An arginine on a helix of this ANTAR domain-containing protein from Pseudonocardiaceae gives the site its character: a positive charge on a long, partly nonpolar stalk, set among leucines, aromatic rings and acidic side chains. The binder is a nanobody.

Target sequence: MSEFEAELRNKVAEAERTLHEARQAGHDYEIHLHTARIRDLLDLATRHGIDTTGWIAAALLENSGTGC

Starting nanobody: QLQLQESGPGLVKPSETLSLTCTVSGGSVISFLYDWGWIRQPPGKGLEWIGHIFFGGRAYYNPSLENRVTISVDTSKNQFSLKLSSVTAADTAVYYCARFDLGKSSGPLGGIDYRGQGTLVTVSS

Predicted starting complex, target first:
């Protein structure tokens, strides 16, 4: 696993934790912030040819909003 | 060592656009691990998050300001900037540019690991 891939995966894991904390606290803006951040990180990884399967539970992103 | 320095006019007339630039030295504004952005502190009040931008992604703004604020990056100068339109006296504050590590806190203010010295911007006729 490349250092770049490992760092991206760590950032996704950190954002998942902060999203979970925001949901537990009911902080709607922070939920949207971290959900969008996770999507941006996954998009960046995909643009670099990284398979992000299993990095984050899909249900976590679905509960944060609907969109494309 | 990473350093951030604010620059721009210290006095802005009401209804005009406040414009500030942050120069990054000792590191690159092109980073996939951090966000770059702005906070402010009105006189006698606490810190207020304005927004930040992820290079290669989107900008995130405080909902109370989002209709008036734009943050952008100039990679050729290793700088990022703030534009806040339609200012009033309520926008008088010390403005800081900052680097954000969003994995350290669910709230944006808690994720700041480097910050500039700050620059006072006064909105006055």

Every structure and outcome here is a prediction, with no measured affinity behind it. Numbering runs sequentially along each chain rather than by an antibody scheme.

At the start, that arginine, target R37, forms a salt bridge with binder D35 and lies against binder F54 and L102. CDR1 also reaches target F4, K11 and L44, CDR2 runs from target Y29 to R47, and CDR3 extends toward target E30 and H34. Each round modifies the parent, the best design so far.

## Round 1: G56D

G56D in CDR2 is predicted to improve binding and is carried forward. The glycine's backbone hydrogen bond to target R47 disappears, and the aspartate sits near the like charge of target D40, so the local contacts do not explain the gain. Changes elsewhere may contribute: binder F32 now packs against target K11 and binder H52 against target L33, although binder L102 loosens from target R37.

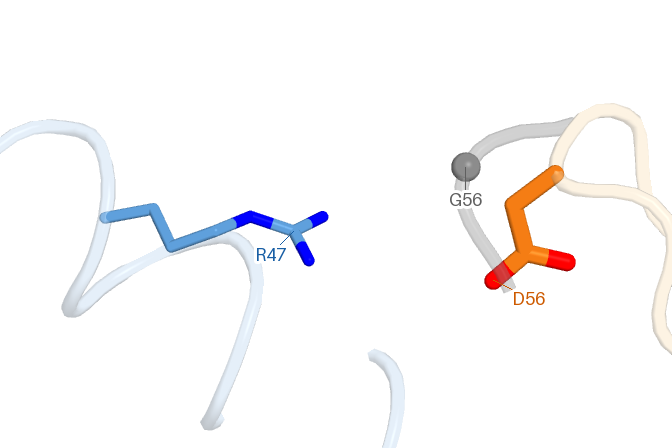
G56D beside target R47, with the old residue in gray, the new one in orange and the target in blue. The close-ups each come from a single predicted structure, whose polar contacts are dashed; the discussion ignores those that don't recur across predictions.

## Round 2: R58T+D101N

With R58T+D101N, in CDR2 and CDR3, predicted binding is greatly reduced. In the parent, R58 forms a salt bridge with target D40, and D101 forms one with target K11 despite nearby target E14. The variant cannot be placed reliably. Removing complementary charges is a plausible cause, but the two effects cannot be separated.

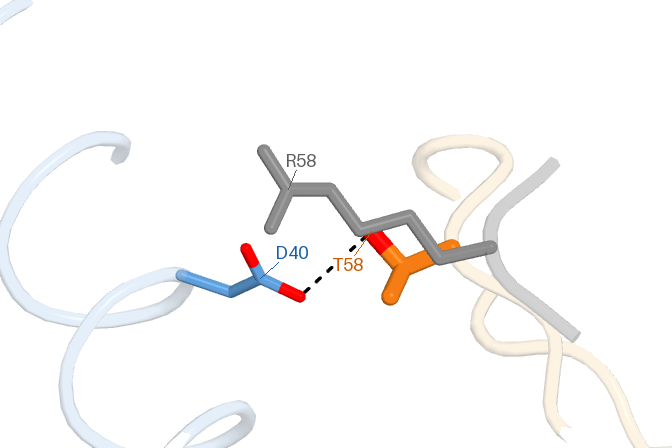
R58T with target D40.

## Round 3: S106F

S106F in CDR3 ranks far worse. The serine nestles against target T18, E21 and A22 while its backbone hydrogen-bonds to target H34. Phenylalanine yields no trustworthy complex, probably because the ring is too bulky for so close an approach.

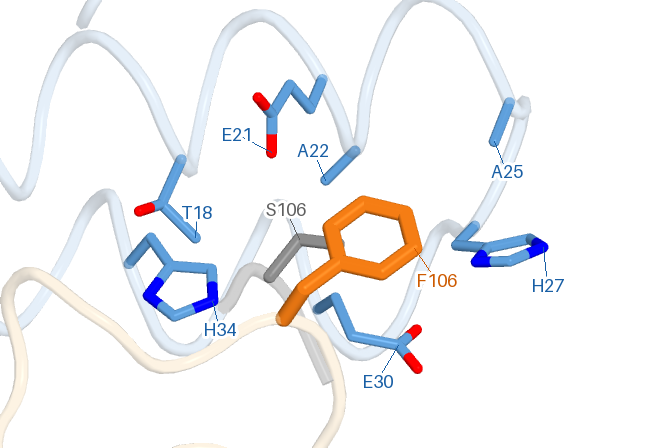
S106F among target T18, E21, A22, E30 and H34.

## Round 4: Y61F

Predicted binding is essentially unchanged by Y61F in CDR2, and the parent keeps its tyrosine. Either residue hydrogen-bonds to target Y29 through the backbone, which would explain why the hydroxyl matters little.

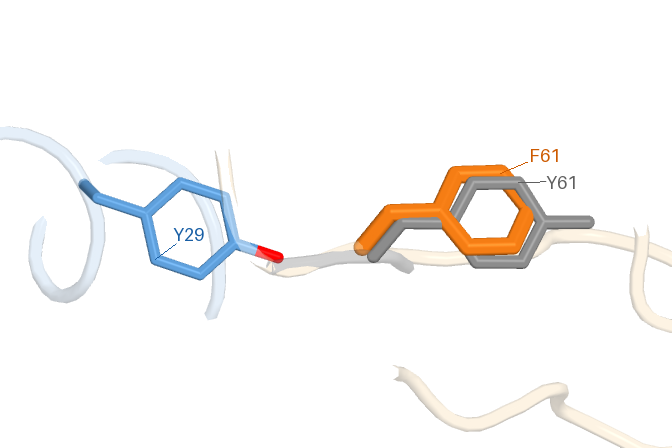
Y61F next to target Y29.

## Round 5: F32W+L102S

The pair F32W+L102S, in CDR1 and CDR3, is predicted to impair binding severely. Parent F32 occupies a patch formed by target F4, L8, L41 and L44 together with E7 and K11, whereas L102 only grazes target T18, L33, H34 and R37. No dependable pose emerges. The extensive packing makes position 32 the likelier cause, though this round alone cannot tell.

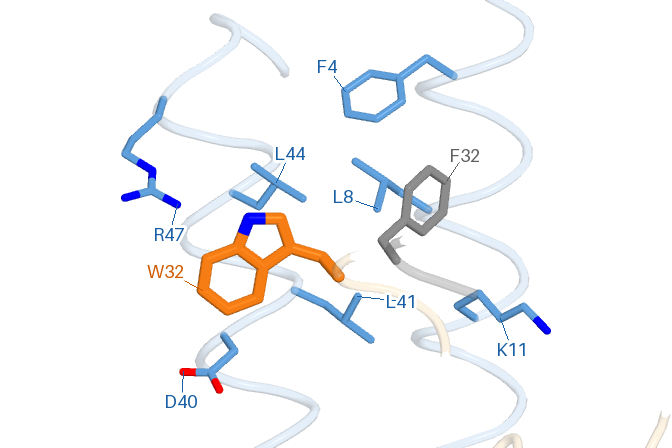
F32W with target F4, L8, K11, L41 and L44.

## Round 6: R58N+Y60H

R58N+Y60H, both in CDR2, ranks far worse. The parent residues converge on target D40, R58 by a salt bridge and Y60 by a hydrogen bond, and the tyrosine ring also covers target L33. Asparagine lacks the charge and histidine offers a smaller, more polar ring. Either could be why the variant finds no convincing position.

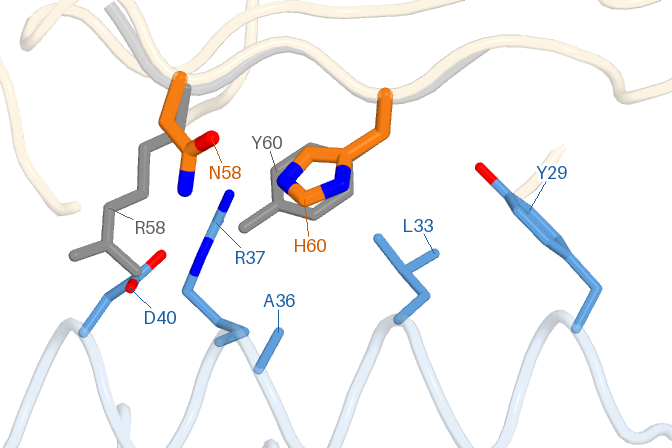
R58N+Y60H laid onto the parent's pose, with target Y29, L33, A36, R37 and D40.

## Round 7: R58T+Y60Q

For R58T+Y60Q, predicted binding is again sharply reduced. Threonine cannot reproduce the salt bridge to target D40, and glutamine has no ring to lay on target L33. The model is too uncertain to show new contacts, and neither replacement has been tested alone.

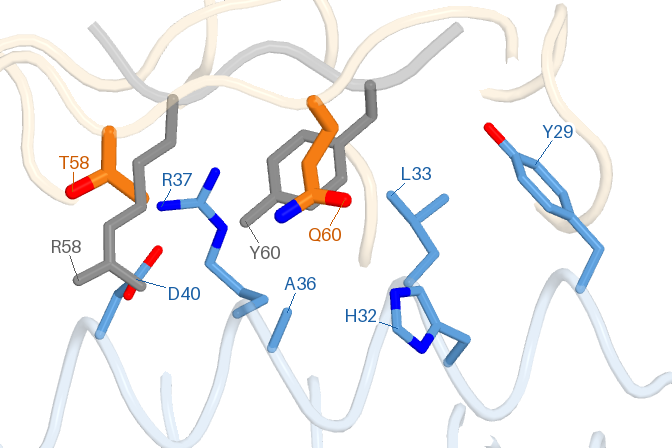
R58T+Y60Q near target Y29, L33, A36 and D40.

## Round 8: F32W

On its own, F32W ranks far worse. As in round 5, the complex is not modelled with confidence, so this replacement is damaging even without L102S. Tryptophan keeps the aromatic character but adds bulk, suggesting that the patch between target F4, L8, L41 and L44 fits a phenyl ring closely.

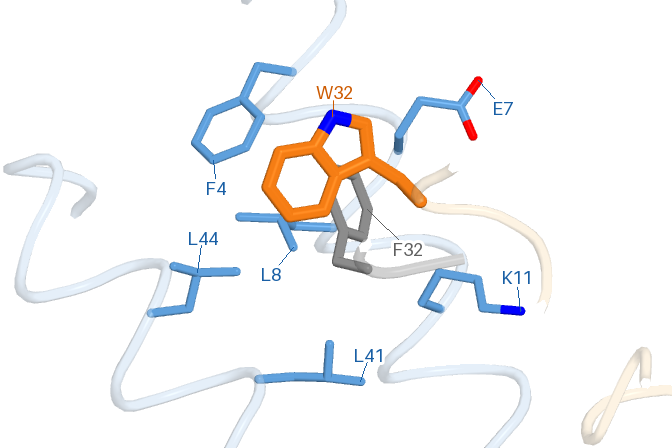
F32W amid target F4, E7, L8, K11, L41 and L44.

## Round 9: H52V+L102H

H52V+L102H, in CDR2 and CDR3, is predicted to impair binding. H102 rests more fully on target L33, H34 and R37 than the leucine did, but the shorter V52 hardly reaches target L33. Binder F55 gains packing on target D40 and L44, while binder Y60 loses its hydrogen bond to D40. The added contacts apparently do not compensate, and neither replacement can be singled out.

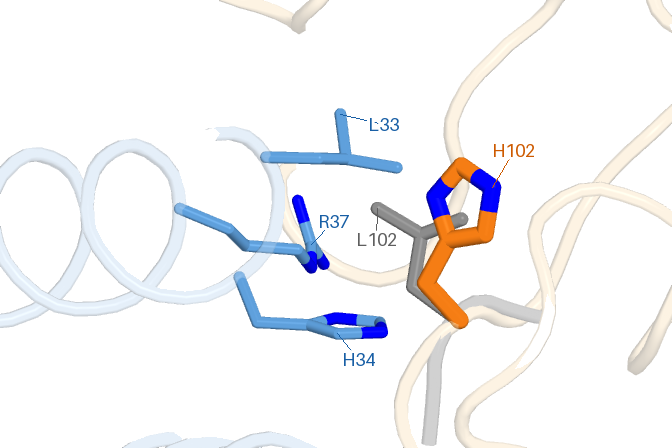
L102H against target L33, H34 and R37.

## Round 10: G107D

G107D in CDR3 ranks better and joins G56D in the parent. The glycine only brushed target E30, and the aspartate puts a like charge near it, which offers no direct explanation. Binder S106 gains a backbone hydrogen bond to target E21, while binder H52 loses its packing on target L33. A small adjustment of the loop may be responsible.

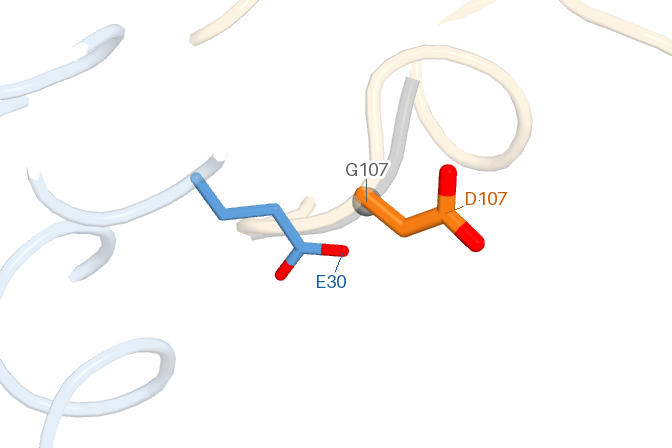
G107D beside target E30.

## Round 11: Y60F+D107S

Predicted binding is improved by Y60F+D107S, in CDR2 and CDR3, and both are kept. F60 gives up the hydrogen bond to target D40, retains packing on target L33 and A36, and adds target Y29. S107 touches target E30 lightly, without the like charge. Binder F32 gains contact with target L41, and the bond from binder S106 to target E21 disappears. Better ring packing and relief of repulsion are both plausible, but their shares are unknown.

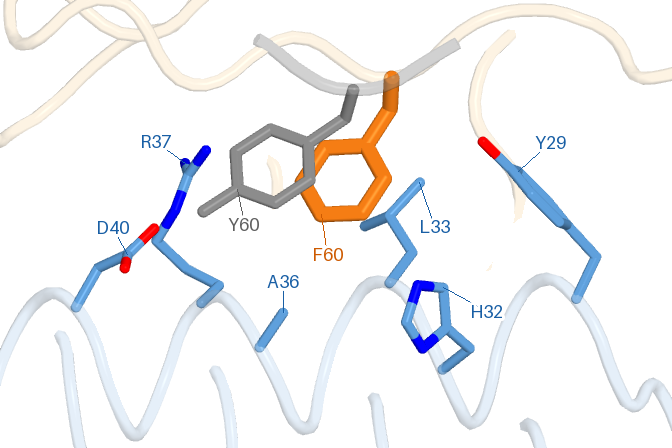
Y60F with target Y29, L33, A36 and D40.

## Round 12: D35Y+F60Q

D35Y+F60Q, in CDR1 and CDR2, ranks far worse. Y35 lies against target R37 and hydrogen-bonds to target D40, but the salt bridge is gone. Q60 still touches target L33 and A36 but no longer Y29. Elsewhere, binder F54 shifts from target R37 to D40, and binder L33 loses its backbone hydrogen bond to target K11. The rearranged contacts seem a poor exchange for a charge pair and an aromatic ring.

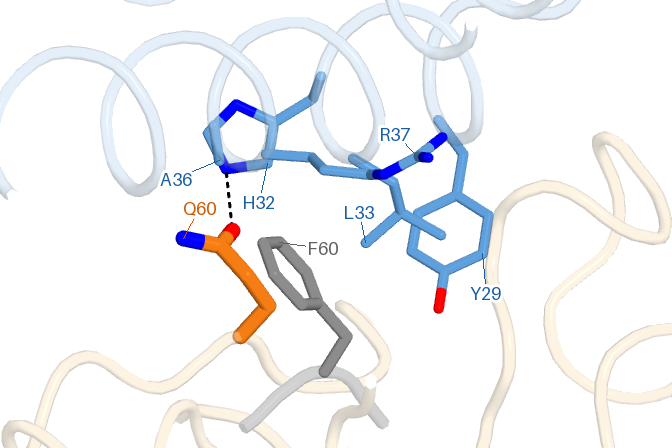
F60Q near target Y29, H32, L33, A36 and R37.

## Round 13: D35W

The single replacement D35W is predicted to impair binding heavily. It puts a large neutral ring where a short carboxylate paired with target R37, and no reliable complex results. Lost charge and crowding could both contribute.

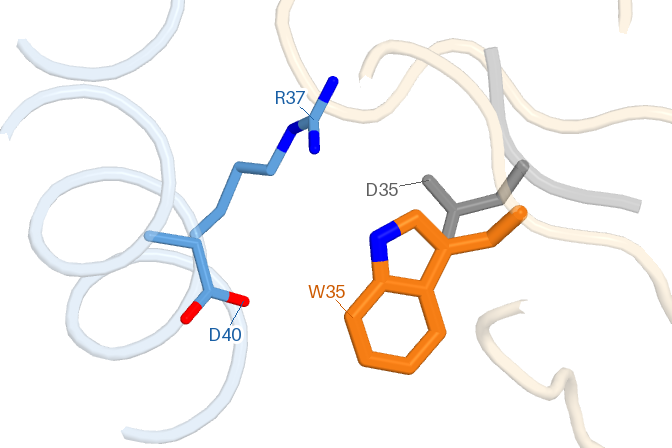
D35W with target R37 and D40.

## Round 14: F60L

With F60L, the design ranks far worse. Leucine contacts target H32 and L33, giving up Y29 and A36, and neighbouring binder Y61 loses its backbone hydrogen bond to target Y29. Binder F54 and F55 pick up other packing without rescuing the result. Hydrophobicity alone therefore seems insufficient: a flat phenyl ring probably spans this stretch of helix better than a branched chain.

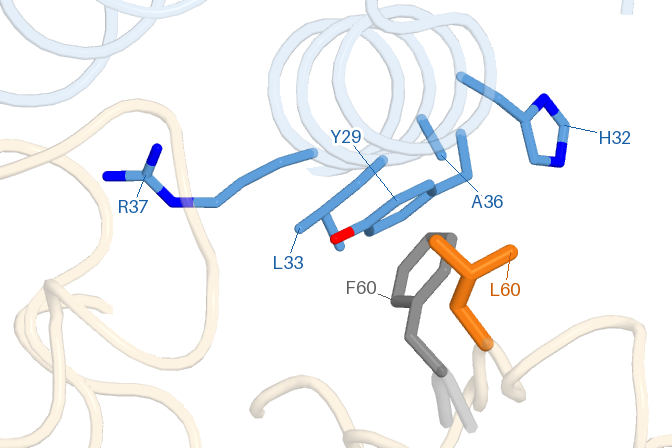
F60L beside target Y29, H32, L33, A36 and R37.

## Round 15: D35E

Predicted binding is greatly reduced by D35E. The salt bridge to target R37 survives, and binder G103 gains a backbone hydrogen bond to target R17, but binder F54 comes off R37 and binder F60 off target Y29. Since the charge is the same, the extra methylene probably changes the spacing enough to disturb the surrounding packing.

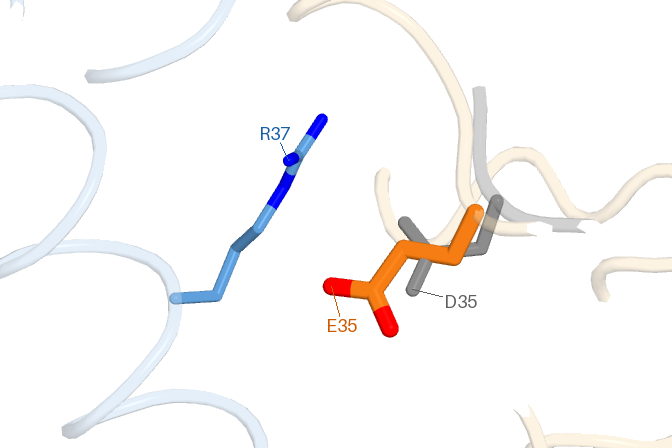
D35E with target R37.

## Round 16: L33F+D101A

L33F+D101A, in CDR1 and CDR3, ranks far worse. Both parent residues hold target K11: binder L33 through packing and a backbone hydrogen bond, D101 through a salt bridge. The variant has no credible pose. Round 2 also removed the D101 charge, but neither round isolates it, and the larger ring at binder position 33 may matter too.

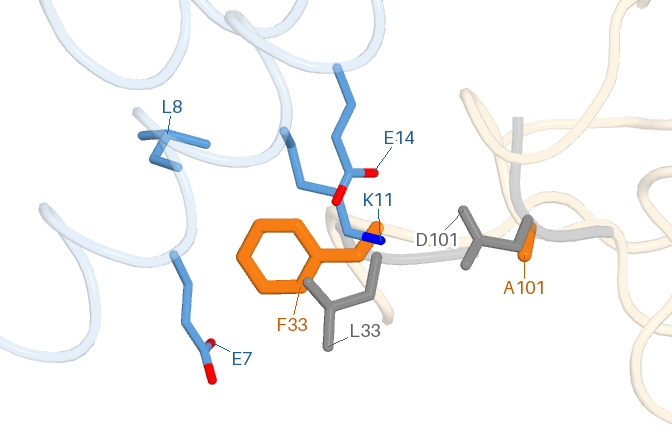
L33F+D101A with target E7, L8, K11 and E14.

## The resulting design

The best design is the one from round 11, G56D+Y60F+G107S relative to the start. It ranks far better than the starting nanobody, and its interface is modelled with confidence.

Final sequence: QLQLQESGPGLVKPSETLSLTCTVSGGSVISFLYDWGWIRQPPGKGLEWIGHIFFDGRAFYNPSLENRVTISVDTSKNQFSLKLSSVTAADTAVYYCARFDLGKSSSPLGGIDYRGQGTLVTVSS

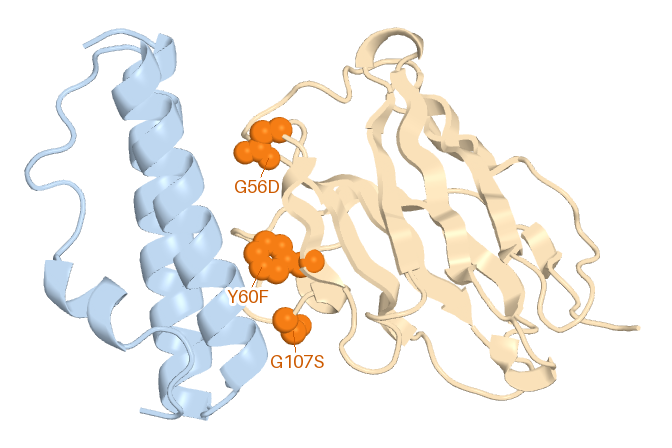
The whole final complex, with the target in pale blue, the binder in pale orange and side chains that differ from the start as orange spheres.

## What this target wants

The predictions favor closely fitted aromatic rings flanked by complementary charges. The clearest evidence comes from single replacements in the binder. Position 32 prefers phenylalanine to tryptophan in the patch around target F4, L8, L41 and L44. Position 35 prefers aspartate against target R37, with length apparently as important as charge. Position 60 suits phenylalanine or tyrosine over target L33 and A36, and the best design has phenylalanine reaching target Y29 as well. Position 106 suits a small serine against target T18, E21 and A22.

The predictions also favor keeping binder R58 opposite target D40, and binder L33 and D101 around target K11, though that evidence comes only from paired replacements. Aspartate at binder position 56 is favored for reasons its contacts leave unclear, and serine at 107 is supported only together with F60. The hydroxyl of binder Y61 appears dispensable.

The changes to avoid, on these predictions, are added bulk at binder positions 32, 35 or 106, loss of the six-membered ring at 60, and removal of the salt bridges. Even a conservative replacement can rank far worse where the fit seems tight.